Interviewer: What is the target, and where does the binder sit?

Designer: It is a Heliocybe sulcata member of the family of membrane-associated proteins in eicosanoid and glutathione metabolism. A 91-residue minibinder lies along a largely nonpolar helical stretch near the end of the target sequence. All structures and binding outcomes here are computed, not measured.

Interviewer: The target sequence is: MTWQRRLIHAASRVHAYQNYSLRFNNPPPAFETTSTMSVTLVLPQGYTYVLASAVSILPLLTWQTYRVGKARAASGIKYPQLYAEKAEAEASKEALLFNCMQRAHQNTVELLPIILLGTLVTGLSHPYIAASLCTTFVISRAIYTIEYAAGNPSRRNARGGAFGIYSAGMLMMTATWTVGRMLFAELSS

The starting binder is: DIEELIEELMDLLSDGGDDLDYDKVEDLMFKIVKAGSSSGSSSKEKAAAVVAVILALEYVQVAQEMDDDDNEKEKKLNVEHMREMMEDFLQ

Co-folded model of the target and the binder:
């Protein structure tokens, strides 16, 4: 709390002097901006591609959900059962494929917080890299879902599926690095 | 020193592949936090210690998603990117 107040105060003093010079060339000398400070976040050129790549996750998820529903119907596995039991999957190819489709969808859902935060935050500093990595993730997850659905769970990262996980790691780590530099800059000002 | 400890951490993560020694990783992360908490460390060194530990935890999560696959090249690429991020951060 006190640490955060010192950061806000330091940032507001820099803004106050710049705004004072631009907006109020003749304000009283004792005027401070501590009462109405705002922080401006400027989206870089190309941030629209970051948003487009993030939104492209929606058709991926919708498609995966559709495929799970189709596989559930073919397997006869009823709600609320999330996966076929081991014995069911061993006795039925349809139940095994349902498990593969469900796991592919769940794995994508498990990565969503990483991808969304990673893309949107990394995009603040590196918009074209963020959009490219997010798009790579979406394409890689589509391939991953297809390979998993072929009943080959050991090949789930084949044909560049691993680049999807690599892209997720890159987005997450770059986002952490980006915020770390932003915080260090505020602490040092 | 913190920079040397961070490079040692990156080496450990890179060399671990599918058989990462989590106890050694944890021990090294604690050493980095301890070094960053010392009164002699700069604000940059303190921030670098925190970022390095968080990046290492993030790498472990990603690496676990690649377990049971032949993804050692992708794991090493992730570690090399982290190494570059930390070198740039410490400049």
């Amino acid at each position: 709390m006190t640490w955060q107040r010192r950061l806000i105060h330091a940032a507001s003093r820099v803004h106050a002097y710049q705004n004072y010079s631009l907006r109020f060339n003749n304000p009283p000398p004792a005027f401070e901006t501590t009462s109405t400070m705002s922080v401006t976040l400027v989206l870089p050129q190309g941030y629209t591609y970051v948003l487009a790549s993030a939104v492209s996750i929606l058709p991926l998820l919708t498609w995966q959900t559709y495929r799970v529903g189709k596989a559930r119907a073919a397997s006869g596995i009823k709600y609320p059962q999330l996966y076929a039991e081991k014995a069911e999957a061993e006795a039925s190819k349809e139940a095994l494929l349902f498990n593969c489709m469900q796991r592919a969808h769940q794995n994508t859902v498990e990565l969503l917080p990483i991808i969304l935060l990673g893309t949107l935050v990394t995009g603040l500093s590196h918009p074209y890299i963020a959009a490219s990595l997010c798009t790579t993730f979406v394409i890689s997850r589509a391939i991953y879902t297809i390979e998993y659905a072929a009943g080959n769970p050991s090949r789930r990262n084949a044909r560049g599926g691993a680049f999807g996980i690599y892209s997720a790691g890159m987005l997450m780590m770059t986002a952490t690095w980006t915020v770390g530099r932003m915080l260090f800059a505020e602490l040092s000002s | 020193d913190i920079e040397e400890l961070i490079e040692e951490l990156m080496d450990l993560l890179s060399d671990g592949g599918d058989d990462l020694d989590y106890d050694k990783v944890e021990d090294l992360m604690f050493k980095i936090v301890k070094a960053g908490s010392s009164s002699g460390s700069s604000s940059k060194e303190k921030a670098a210690a925190v970022v390095a530990v968080i990046l290492a935890l993030e790498y472990v999560q990603v690496a676990q998603e690649m377990d049971d696959d032949d993804n050692e090249k992708e794991k090493k690429l992730n570690v090399e990117h982290m190494r570059e991020m930390m070198e740039d951060f410490l400049q």

How do they meet?

Designer: Binder helices 3 and 4 cover a strip running from the target's I165 and Y166, past M173, T176 and W177, to F184. Each step changes the binder and is compared with the running best.

Interviewer: What does A47Q do in helix 3?

Designer: It brings a large predicted loss. Alanine rests against the target's F184, whereas with glutamine the binder cannot be placed reliably. A longer, polar side chain may fit poorly beside that ring.

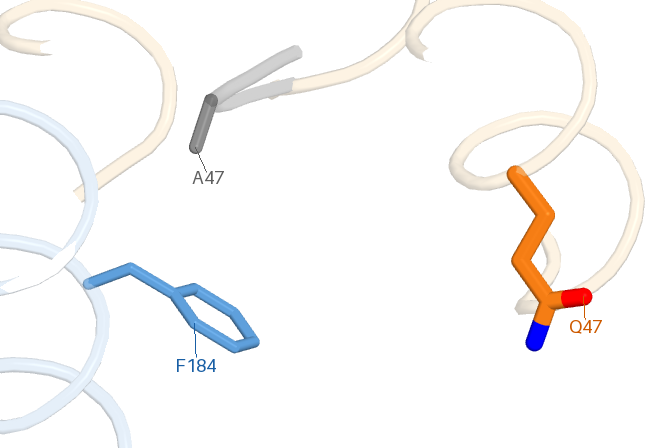
A47Q beside target F184, with the variant overlaid on the earlier pose, the old side chain gray, the new one orange and the target blue. In every panel, a dashed line is a polar contact in that particular model; the text counts only contacts that most of the models share.

Interviewer: And N71L, in a binder loop?

Designer: Predicted binding is about the same. Asparagine grazes the target's N157 and A162. Leucine settles against A162, but binder E74 loses contact with target Y166, so the effects may cancel.

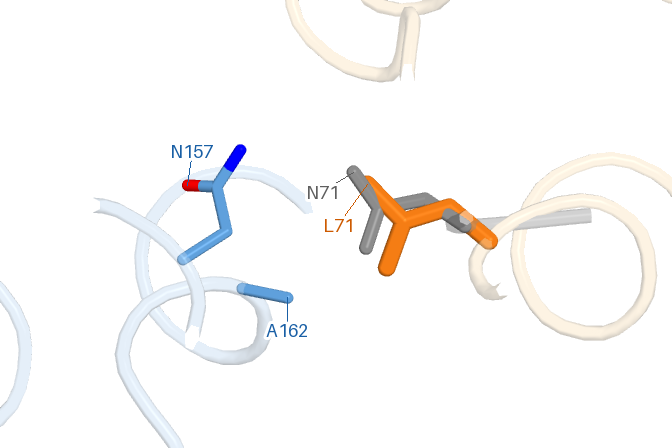
N71L with target residues N157 and A162.

Interviewer: What about L55I in helix 3?

Designer: It is expected to make little difference. Both isomers touch the target's M173 and T176, suggesting that either nonpolar shape serves, although some contacts elsewhere go, including binder Y59 against M173.

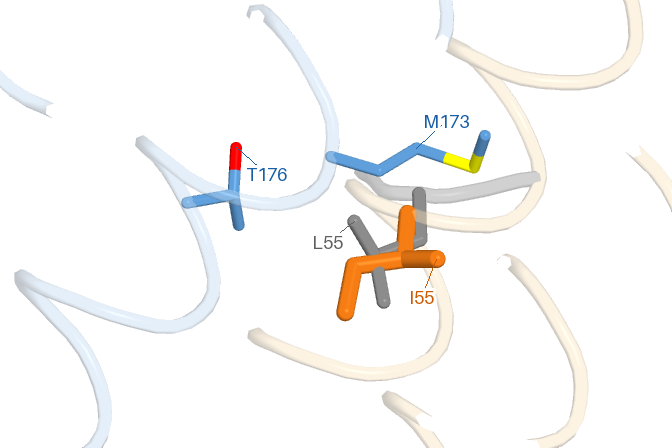
L55I near target M173 and T176, with the old binder overlaid on the new pose.

Interviewer: How do E58M, H81S and D88M fare together, across helices 3 and 4?

Designer: Predicted binding is much weaker, with no dependable pose. Originally, E58 touches target M172 and hydrogen-bonds to T176, H81 meets target M170, and D88 lies against target W177 and forms a salt bridge with R181. Methionine cannot replace those polar links, but no single change can be blamed.

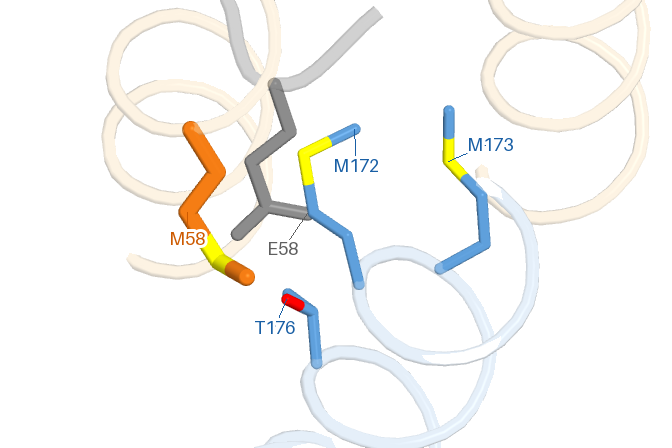
E58M with target M172, M173 and T176.

Interviewer: And E58Y alone?

Designer: That is expected to reduce affinity sharply. Where glutamate meets the target's M172 and T176, tyrosine leaves the whole placement uncertain. It can form hydrogen bonds too, but its bulky ring probably cannot reproduce glutamate's geometry. The starting design remains the running best.

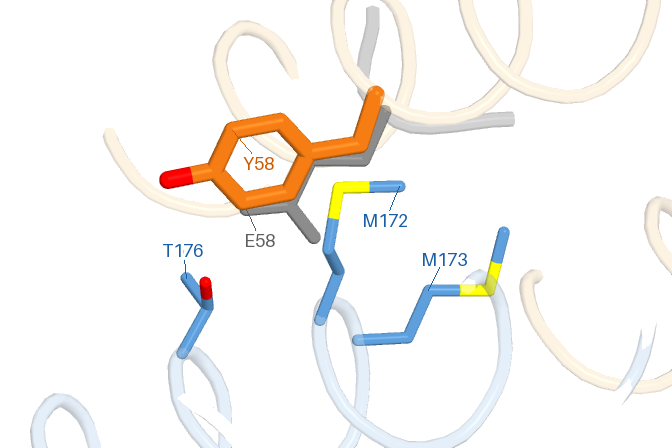
E58Y with target M172, M173 and T176.

Interviewer: What happens with N78M in helix 4?

Designer: It gives a predicted gain and becomes the running best. Asparagine contacts only the target's Y166, while methionine also reaches M170 and M173. A flexible, nonpolar chain plausibly suits this methionine-rich patch. Elsewhere, binder E65 no longer sits near the like-charged target E110, and binder E74 loses its packing against Y166.

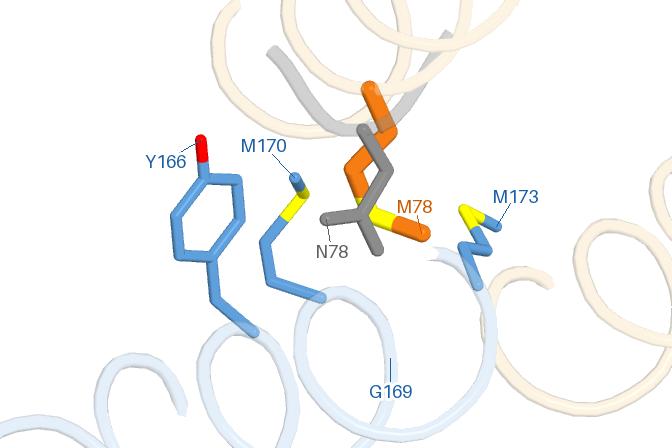
N78M among target Y166, G169, M170 and M173.

Interviewer: Next door, what does L77A do?

Designer: Predicted affinity holds roughly steady. Leucine leans on the target's Y166 and alanine hardly reaches it, so this contact seems dispensable. The running best keeps leucine.

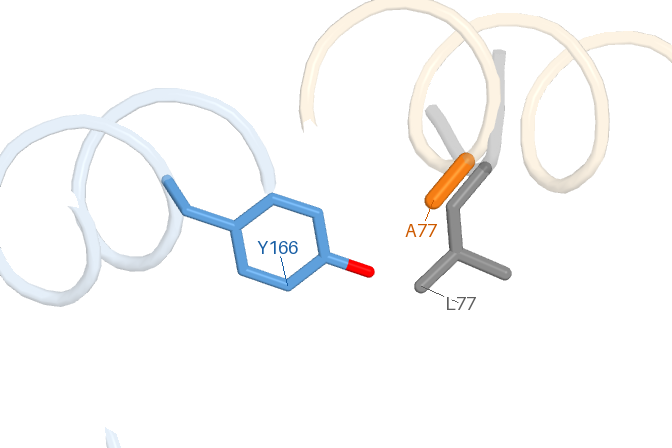
L77A beside target Y166.

Interviewer: And D88E, near the end of helix 4?

Designer: There is no clear predicted gain or loss, so aspartate stays. Glutamate keeps the contact with target W177 but drops the salt bridge to R181, which suggests that the bridge contributes little.

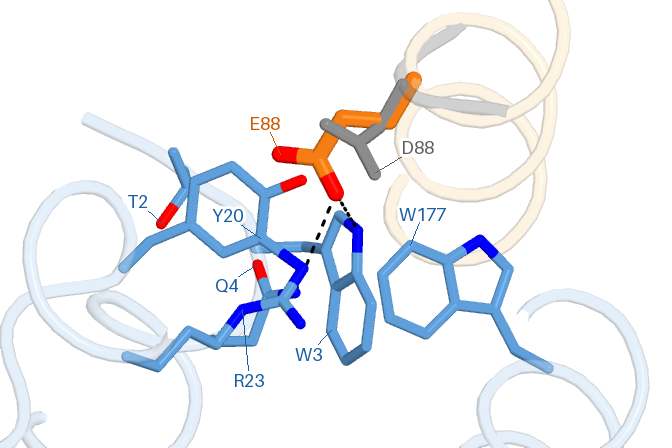
D88E with target T2, W3, Q4, Y20, R23 and W177, the old binder overlaid on the new pose.

Interviewer: What about M85H in the same helix?

Designer: It is expected to hurt badly. Methionine spans the target's M173, T174 and W177, with a backbone hydrogen bond to W177. Histidine retains only the packing against W177. Its stiffer, more polar ring probably fills this space poorly, and contacts gained elsewhere do not compensate.

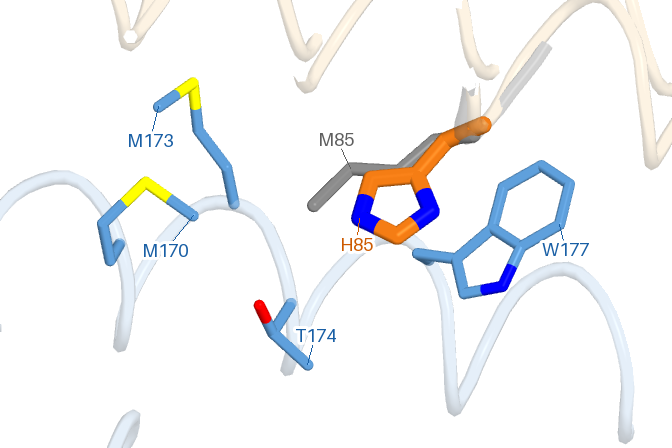
M85H among target M170, M173, T174 and W177.

Interviewer: Suppose L55I, E58P and M85D come together?

Designer: The predicted loss is large. No trustworthy pose emerges to replace the old contacts along the target's M172 to W177. Proline can disrupt a helix, and aspartate puts charge into a nonpolar patch. Both are likelier causes than L55I, which is tolerated alone, but this step does not separate them.

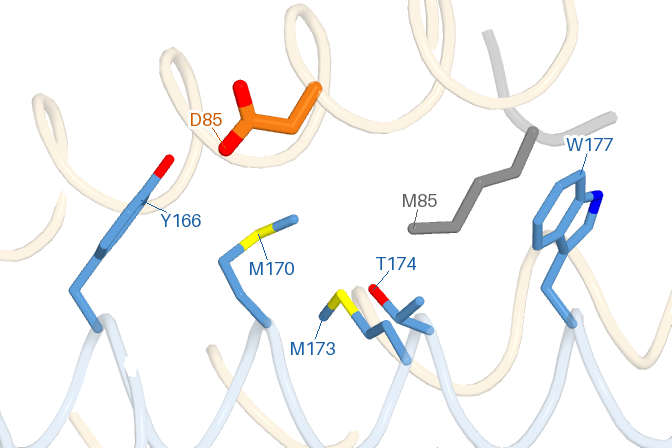
M85D with target Y166, M170, M173, T174 and W177, the variant overlaid on the earlier pose.

Interviewer: How about A47G, E58H and E65S, all in helix 3?

Designer: Together they are expected to reduce affinity greatly. Glycine gives up alanine's faint touch on target F184. Histidine keeps the target's M172 and the hydrogen bond to T176 while adding M173, and serine still meets target I165. These contacts do not explain the loss, though glycine and serine may destabilize the helix.

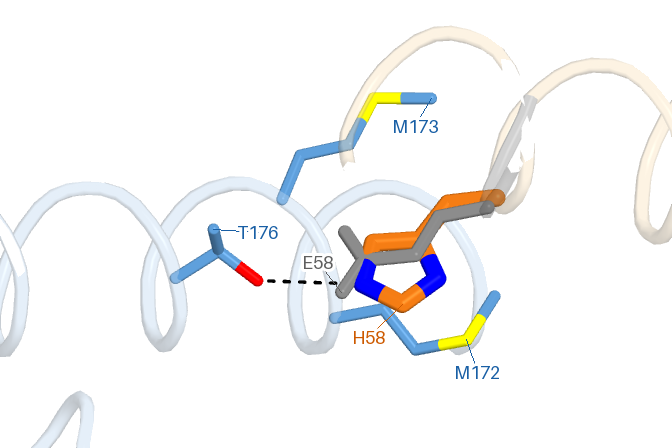
E58H with target M172, M173 and T176.

Interviewer: What does E74H do in helix 4?

Designer: It leaves predicted binding much as it is. Glutamate only brushes the target's Y166, and histidine brushes A162, F163 and Y166, perhaps too lightly to matter.

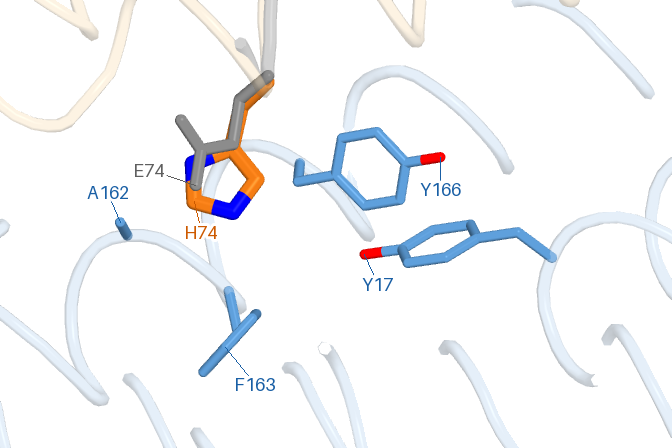
E74H near target Y17, A162, F163 and Y166, with the old binder overlaid on the new pose.

Interviewer: And S43D, early in helix 3?

Designer: The prediction is essentially level. Either residue just skims target F184. Binder M78 loses target M173, and binder E65 again approaches target E110, without an evident cost.

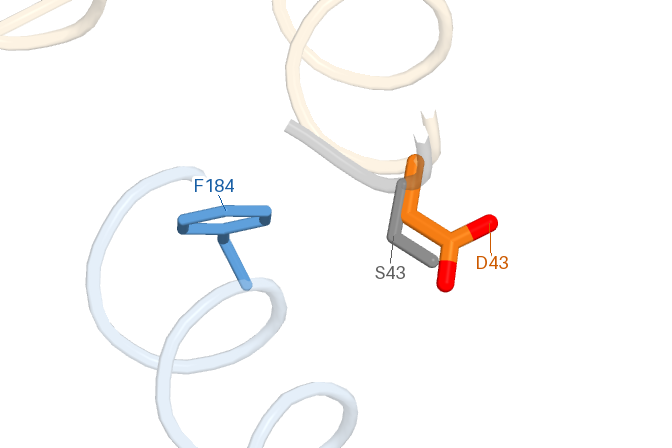
S43D beside target F184.

Interviewer: What about S43A?

Designer: It is expected neither to help nor to hurt. Alanine, like serine, scarcely reaches target F184, so this position seems peripheral. The running best still carries only N78M.

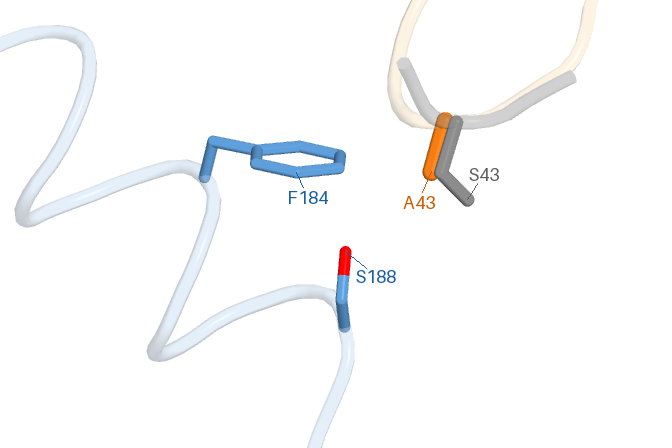
S43A near target F184 and S188.

Interviewer: How do E58S, L77N and F89L fare?

Designer: Predicted binding is weaker, and they are not kept. Serine retains target M172 but loses the hydrogen bond to T176, and asparagine largely withdraws from target Y166. Leucine keeps phenylalanine's contacts with the target's W177, G180 and R181 and adds F184. The binder also shifts, and its H81 loses a hydrogen bond to Y166, so the cause is hard to assign.

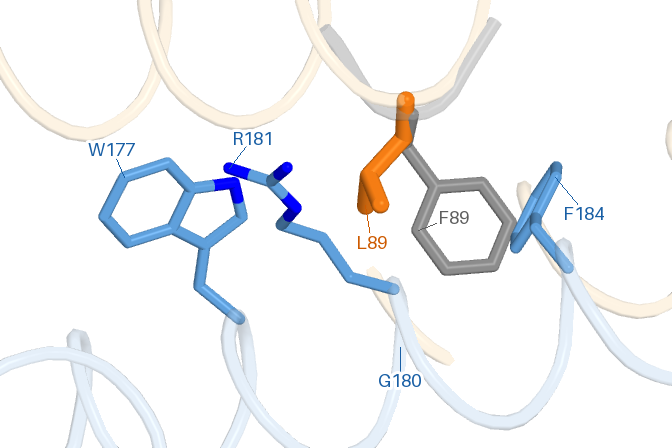
F89L with target W177, G180, R181 and F184, the old binder overlaid on the new pose.

Interviewer: What happens with V51L in helix 3?

Designer: It is expected to enhance affinity, and joins N78M in the running best. Valine only grazes the target's T176 and G180, while leucine sits against T176 and W177, apparently filling a gap with its extra reach. Binder A47 and F89 also close onto target F184, though binder Y59 leaves target M173.

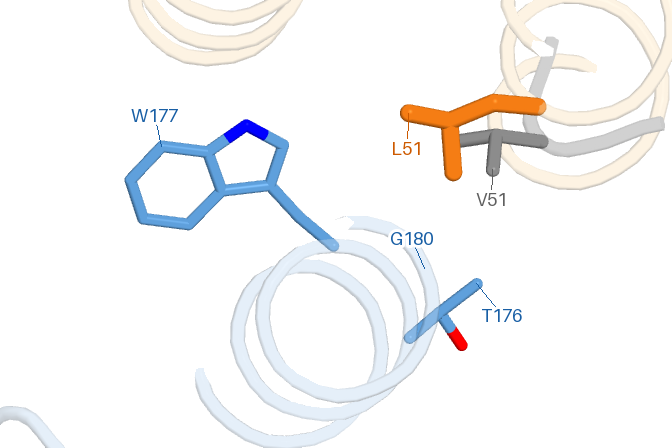
V51L with target T176, W177 and G180.

Interviewer: And E58Q?

Designer: Predicted affinity is about unchanged, so glutamate stays. Glutamine preserves the contact with target M172 and the hydrogen bond to T176, while trading packing against T176 for M173. Shape and hydrogen bonding seem to matter more here than charge.

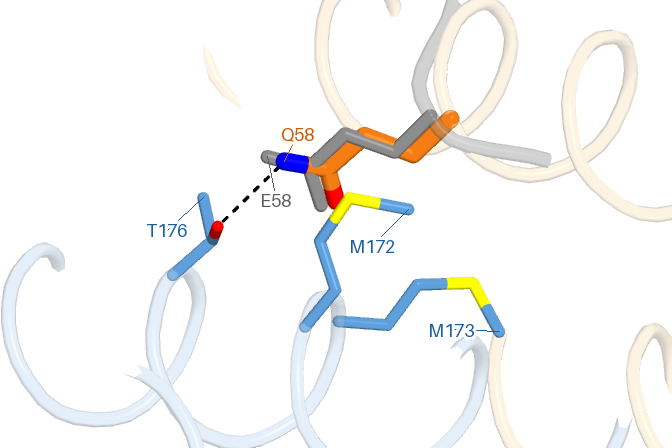
E58Q with target M172, M173 and T176.

Interviewer: What about V62T and E65M in helix 3, with E74M in helix 4?

Designer: Predicted binding is stronger, and all three are carried forward. Threonine adds target I165 to valine's contact with G169. M65 keeps target I165 and gains L111, while M74 extends from target Y166 to A162 and F163. Replacing two charged residues with methionines plausibly suits this nonpolar surface, but the credit belongs to the group.

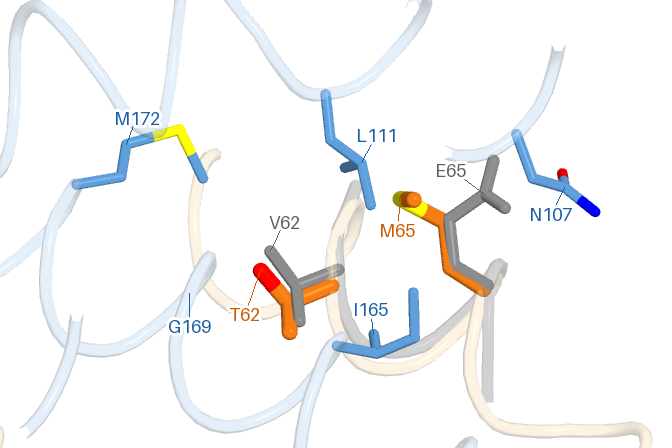
V62T and E65M with target N107, L111, I165, G169 and M172.

Interviewer: Which design is best overall?

Designer: The one combining V51L, T62, M65, M74 and M78, the latter four from V62T, E65M, E74M and N78M. Its predicted binding is far stronger than the starting design's, and its interface is modelled with confidence.

Its sequence is: DIEELIEELMDLLSDGGDDLDYDKVEDLMFKIVKAGSSSGSSSKEKAAAVLAVILALEYVQTAQMMDDDDNEKMKKLMVEHMREMMEDFLQ

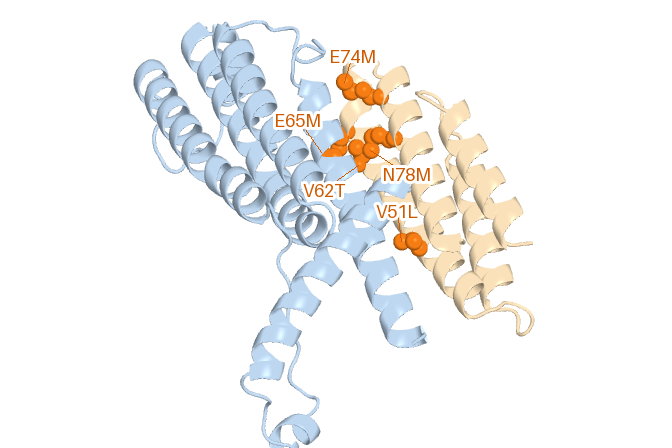
The whole final complex, with the target pale blue, the binder pale orange and side chains that differ from the start as orange spheres.

Interviewer: So what does this target want from a binder?

Designer: The predictions favor nonpolar side chains long enough to reach its surface. Binder L51 meets target T176 and W177, binder M78 covers the patch from Y166 to M173, and binder M85 spans M173 to W177. Leucine or isoleucine serves at binder position 55. As a set, the binder's T62, M65 and M74 extend coverage around the target's L111, A162, F163 and I165.

Amid that packing, the predictions favor a slender polar residue at binder position 58, glutamate or glutamine, hydrogen-bonded to target T176. Binder positions 43, 71, 77 and 88 tolerate the single changes tried, without a predicted gain. The clearest things to avoid are glutamine at 47, tyrosine at 58 and histidine at 85, each a large predicted loss alone. Proline within helix 3 and charge at 85 also look risky, although that evidence comes only from a combined step.